# Variants of a nanobody against a Bacillaceae sulfurtransferase

The nanobody covered a surface of the sulfurtransferase where a strand lay among helices and loops, presenting exposed backbone, several tyrosines and acidic side chains. Binding outcomes were computed from predicted structures, and neither was measured.

Target sequence: MFIYTVSAIGAGLLYMLYKRYVPVLGVPCREDFSDQLDSNDILLDIRDYNVASKNPINGSYSIPAAYLLRYMEEIPGKQVHIVASDRLEKNWAIRVLRKKGYRVIGYSLAGCGCQ

Starting nanobody: EVQLVESGGGLVQPGGSLTLSCAASGFTFRLHVMAWYRQAPGKKRELVAGISPVGRTDYMDSVKGRFTISRDNAKNSVYLQMNSLRAEDTAVYYCAASNRYLPEDDEDFYYWGQGTLVTVSS

Residues were numbered sequentially along each chain, without an antibody numbering scheme. Of the nanobody's binding loops, CDR1 lay against target residues S39 to I42, Y61 and P76, and CDR2 against Y61, E74 and P76. CDR3 ran along target S60 to P64 and reached the helical tyrosines Y49, Y67 and Y71. Each trial was made on, and compared with, the best design so far, called the baseline.

Trial 1. The change R56->Y replaced a CDR2 arginine that rested against target E74 and formed a salt bridge with it. Compared with the baseline, the variant showed a predicted loss of affinity and was set aside. The tyrosine still touched E74, but a neutral ring cannot form a salt bridge, which probably accounted for the loss.

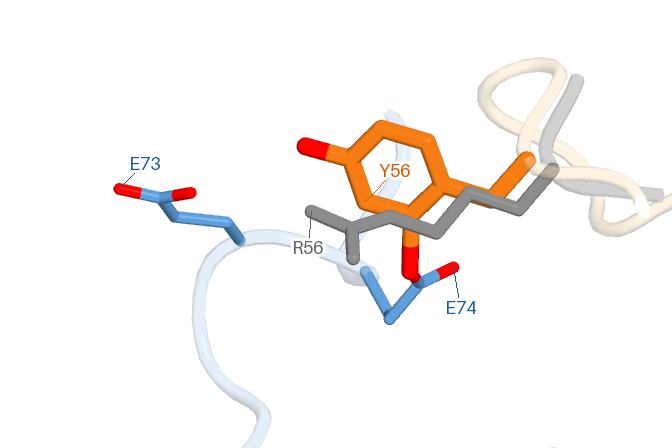
R56->Y near target E73 and E74, with the old side chain in gray, the new one in orange and target residues in blue. Here and below, any dashes link polar atoms that lie close in one sampled model; some don't hold up in repeat predictions, and the text doesn't count them.

Trial 2. In CDR1, R30->Y replaced an arginine that touched target N40 and hydrogen-bonded to the backbone of S39 and D41. There was reason to expect neither stronger nor weaker binding, and R30 stayed. Tyrosine kept only the bond to S39, suggesting that the arginine's other contacts with this loop added little.

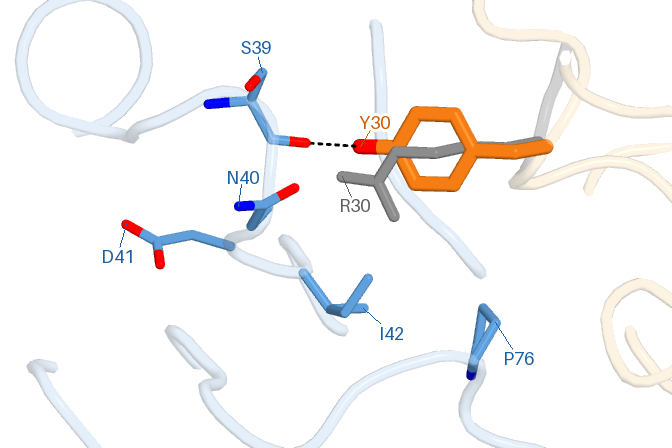
R30->Y beside target S39, N40 and D41.

Trial 3. V54->T introduced a hydroxyl where a CDR2 valine lay against target E74 and P76. Predicted affinity after the change was reduced, so valine was retained. Threonine preserved both contacts and added a hydrogen bond to E74. As the side chains are similar in shape, that bond may have failed to repay the cost of drawing a polar group out of water.

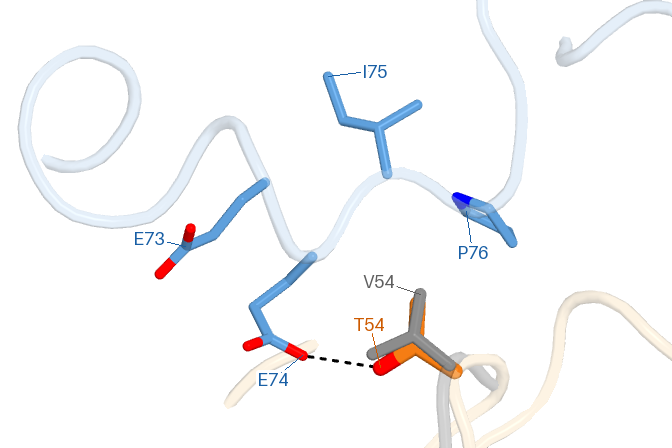
V54->T with target E74 and P76.

Trial 4. L31->V shortened a CDR1 side chain that contacted target I42, Y61 and P76. Under this change, modelled binding was better, and V31 entered the baseline. Valine touched only Y61 in this model. A compact, branched residue may have fitted more easily, but the contacts alone did not explain the gain.

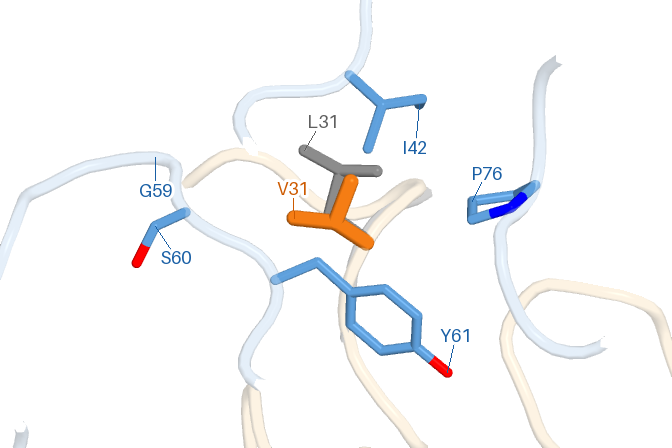
L31->V with target I42, Y61 and P76.

Trial 5. R30->L and R56->I together replaced the arginines that engaged the target's S39 to D41 loop and E74, respectively. Relative to the baseline, this binder showed a large loss of predicted affinity and was dropped. It could not be placed reliably on the target. Aliphatic side chains can supply neither the hydrogen bonds nor the salt bridge, a plausible cause, although the share of each change was unresolved.

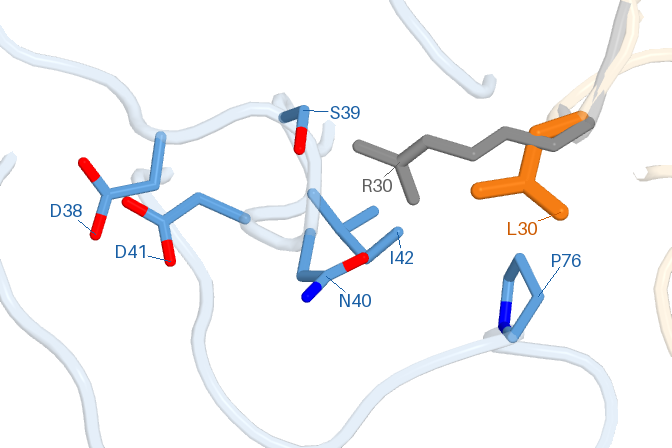
R30->L, with the variant superimposed on the earlier design's pose, near target S39, N40 and D41.

Trial 6. V54->A trimmed the CDR2 valine that met target E74 and P76. The change was expected to weaken binding and was not kept. Alanine reached E74 but no longer P76, which suggested that nonpolar contact with the proline ring was part of what valine contributed.

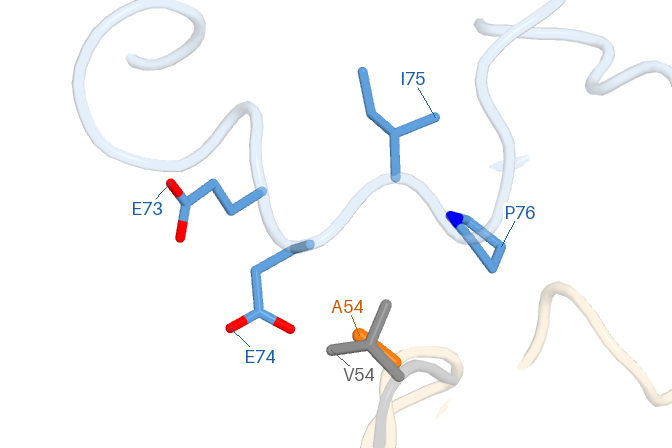
V54->A beside target residues E73 to P76.

Trial 7. In CDR3, N99->T replaced an asparagine that hydrogen-bonded to the backbone and side chain of target S60, while its own backbone paired with that of S62. Computed affinity afterwards was greatly reduced, and N99 stayed. No dependable binding arrangement emerged. Threonine is polar, but it is shorter and lacks the amide, so it probably could not reproduce the bonding to S60.

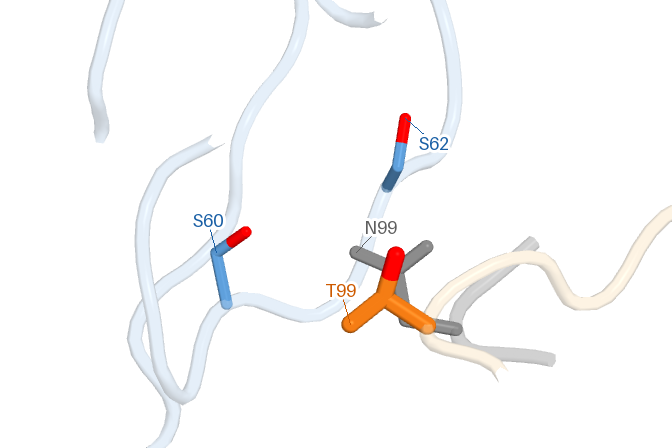
N99->T with target S60 and S62.

Trial 8. Y101->L replaced a CDR3 tyrosine that, in the baseline, contacted target Y49, Y61, I63, P64, Y67 and Y71 and paired with the backbone of S62. With leucine, predicted binding was better, and the change was carried forward alongside V31. L101 kept the S62 pairing, gave up packing against Y49 and P64, reached E74 and hydrogen-bonded to Y49 through its backbone. The neighbouring binder residue L102 gained its own backbone bond to Y49 and settled against Y67 and Y71. Removing the bulky ring may have let the loop sit more closely among the target's tyrosines.

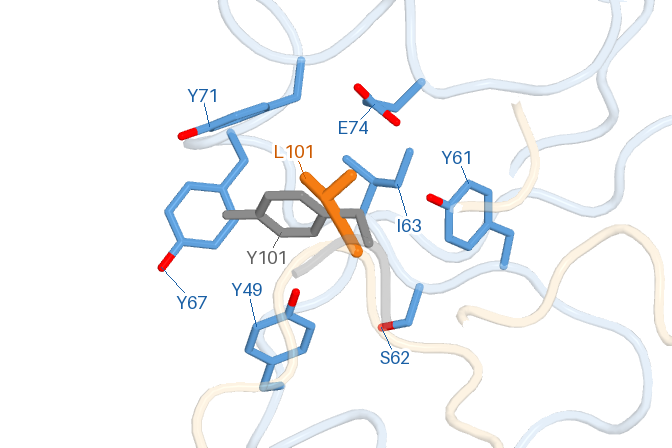
Y101->L among target Y49, Y61, S62, I63, Y67, Y71 and E74.

Trial 9. P53->Y put a large aromatic residue in place of the CDR2 proline that nestled against target Y61 and P76. Against the baseline, the variant showed a large predicted loss of affinity and was discarded. Its position on the target was uncertain, leaving no contacts to interpret. Tyrosine may have been too large for the space, or the loop may have needed proline's rigidity.

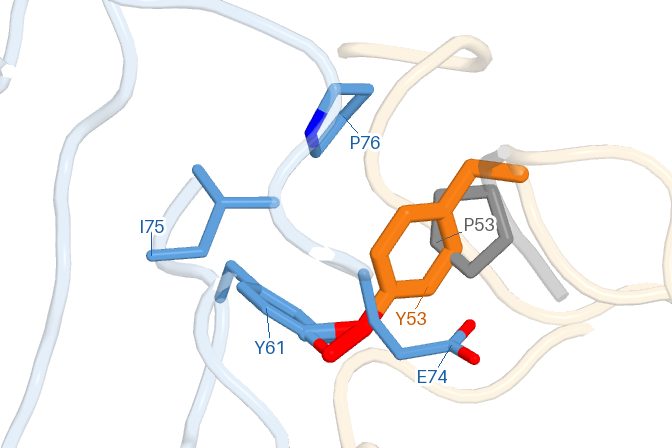
P53->Y near target Y61, E74 and P76.

Trial 10. N99->G removed the side chain that bonded to target S60, and L101->F replaced the leucine lying against target Y61, I63, Y67, Y71 and E74. There was reason to expect much weaker binding, and neither change was kept. G99 retained only the backbone pairing with S62, whereas F101 reproduced the leucine's contacts. Binder V31 lost a contact it had in the baseline with target I42, and binder L102 lost target Y67. The missing S60 bonds were a likely cause, though an effect of the larger ring could not be separated out.

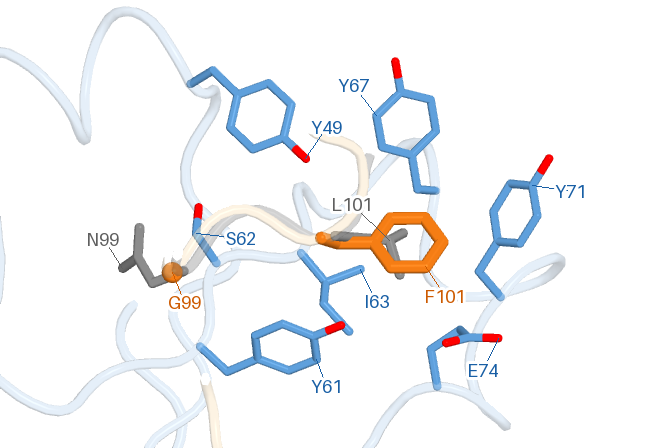
L101->F and N99->G, with target Y49, Y61, S62, I63, Y67 and Y71.

Trial 11. S52->T added a methyl group to the CDR2 serine that hydrogen-bonded to target E74, while L101->A cut back the leucine touching target Y61, I63, Y67, Y71 and E74. Predicted affinity after the pair was improved, and both joined the baseline. T52 kept the bond to E74 and also leaned against that residue. A101 held only Y61, I63 and the S62 pairing, while binder L102 gained packing with target Y49 and binder V31 lost target I42. A snugger fit at E74 or more room for CDR3 could have been responsible, but neither change was tested alone.

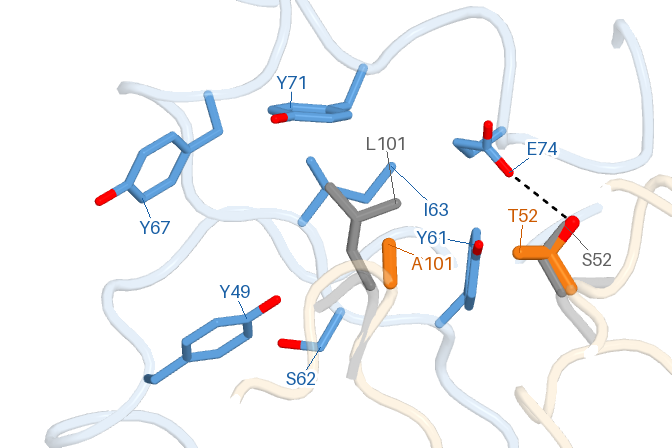
L101->A and S52->T, with target Y49, Y61, S62, I63 and E74.

Trial 12. V54->H replaced the valine against target E74 and P76, and R100->I replaced a CDR3 arginine resting on target Y49. Under these changes, modelled binding was far worse, and the baseline stood. Histidine only grazed E73, I75 and P76. Isoleucine still met Y49, although binder L102 no longer packed there. A poor histidine fit would agree with the earlier results at position 54, but a contribution from I100 could not be excluded.

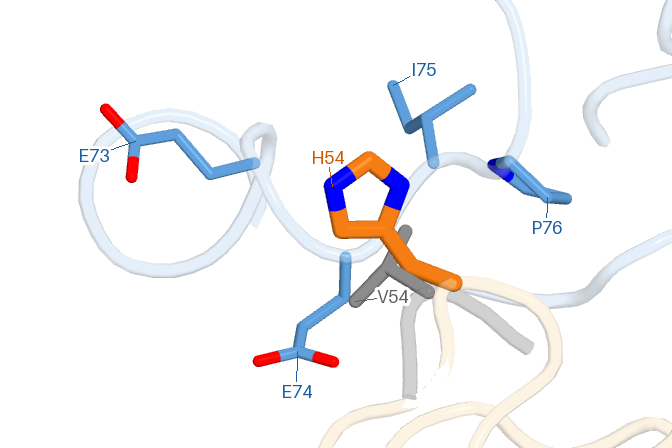
V54->H near target E73, E74, I75 and P76.

Trial 13. V54->G removed altogether the side chain that contacted target E74 and P76. In comparison with the baseline, the glycine variant showed a loss of computed affinity and was not retained. It made only marginal contact with E74. As with alanine, lost packing was the likely reason, perhaps compounded by a more flexible loop.

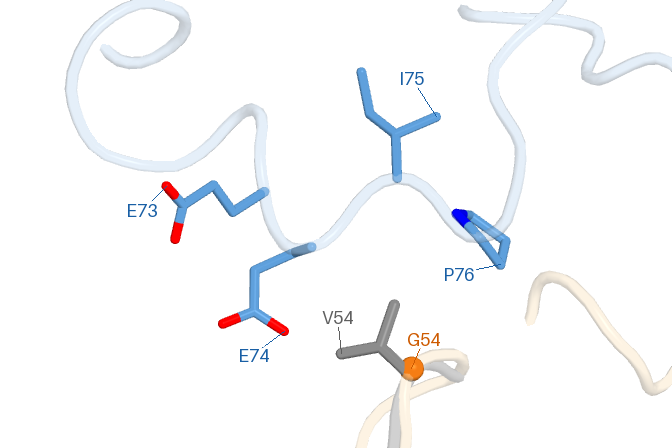
V54->G with target E74 and P76.

Trial 14. L102->N placed an amide where a CDR3 leucine lay among target Y49, Y67 and Y71 and bonded to Y49 through its backbone. Binding was expected to be about as strong as before, and leucine remained. Asparagine kept the backbone bond and the contact with Y71, lost the packing against Y49 and Y67, and hydrogen-bonded to Y71. The new polar interaction may have offset the lost nonpolar ones, since tyrosines can accommodate either kind.

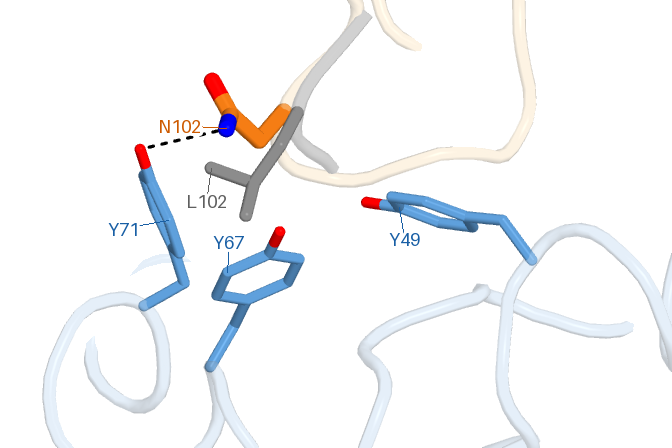
L102->N among target Y49, Y67 and Y71.

Trial 15. N99->L exchanged the asparagine bonded to target S60 and S62 for a nonpolar residue of similar size. Predicted affinity was sharply reduced, and the change was rejected. The model offered no trustworthy placement of the binder. Together with the threonine and glycine variants, this pointed to a need for the amide's hydrogen bonds, which bulk alone could not replace.

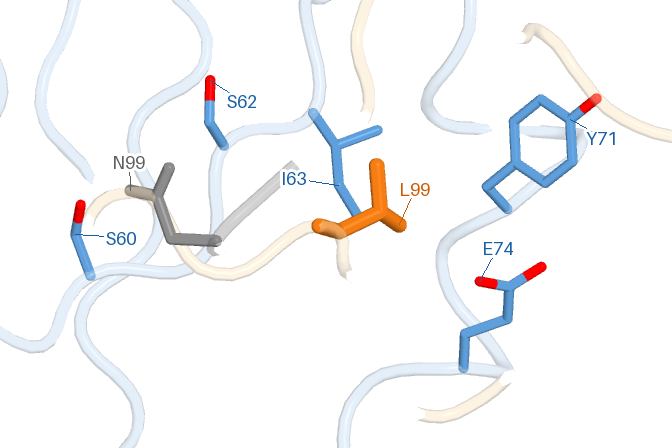
N99->L near target S60, S62 and I63.

Trial 16. R100->M removed the charge from the CDR3 residue lying against target Y49. Under this change, predicted binding was essentially unaffected, and R100 stayed. Methionine also lay against Y49, and binder A101 gained a backbone hydrogen bond to that tyrosine. The position appeared to work through a long, flexible side chain, with little need for charge.

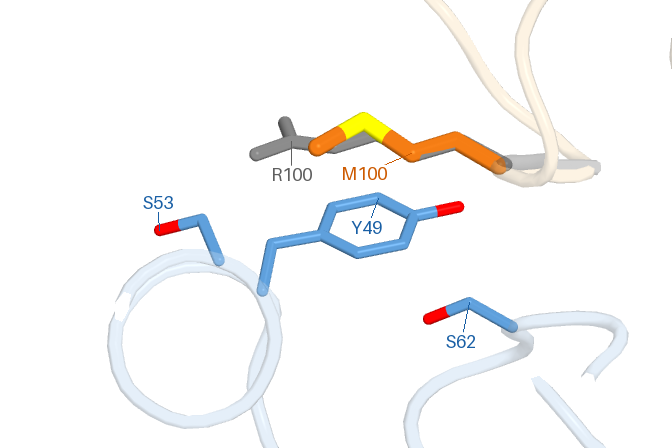
R100->M with target Y49, S53 and S62.

The best design was that of trial 11, which carried L31->V, S52->T and Y101->A relative to the start. It was predicted to bind far better than the starting nanobody, and its interface was modelled with confidence.

Final nanobody: EVQLVESGGGLVQPGGSLTLSCAASGFTFRVHVMAWYRQAPGKKRELVAGITPVGRTDYMDSVKGRFTISRDNAKNSVYLQMNSLRAEDTAVYYCAASNRALPEDDEDFYYWGQGTLVTVSS

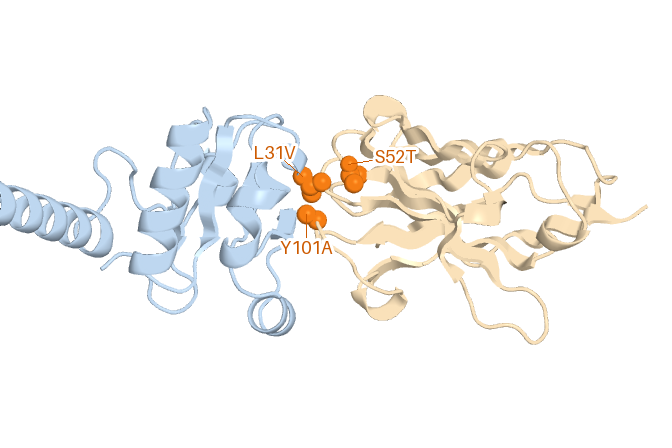
The whole final complex, with the target in pale blue, the binder in pale orange and side chains that differ from the start as orange spheres.

Overall, the predictions favored a binder anchored at target S60 to S62 and at E74 and P76. In CDR3, this meant asparagine at 99 to bond with S60, and backbone pairing of positions 99 and 101 with S62. Position 101 did better with leucine than tyrosine, and better again with alanine when threonine at 52 came with it. In CDR2, the preferred residues were proline at 53 against Y61 and P76, nonpolar valine at 54 spanning E74 and P76, and a hydroxyl at 52 and a positive charge at 56 directed at E74. In CDR1, valine was favored over leucine at 31.

Binder positions 30, 100 and 102 were more tolerant, accepting tyrosine, methionine and asparagine, respectively, with little predicted effect. The predictions argued against removing the amide at 99 or the charge at 56, placing a bulky ring at 53, and making the residue at 54 smaller or more polar.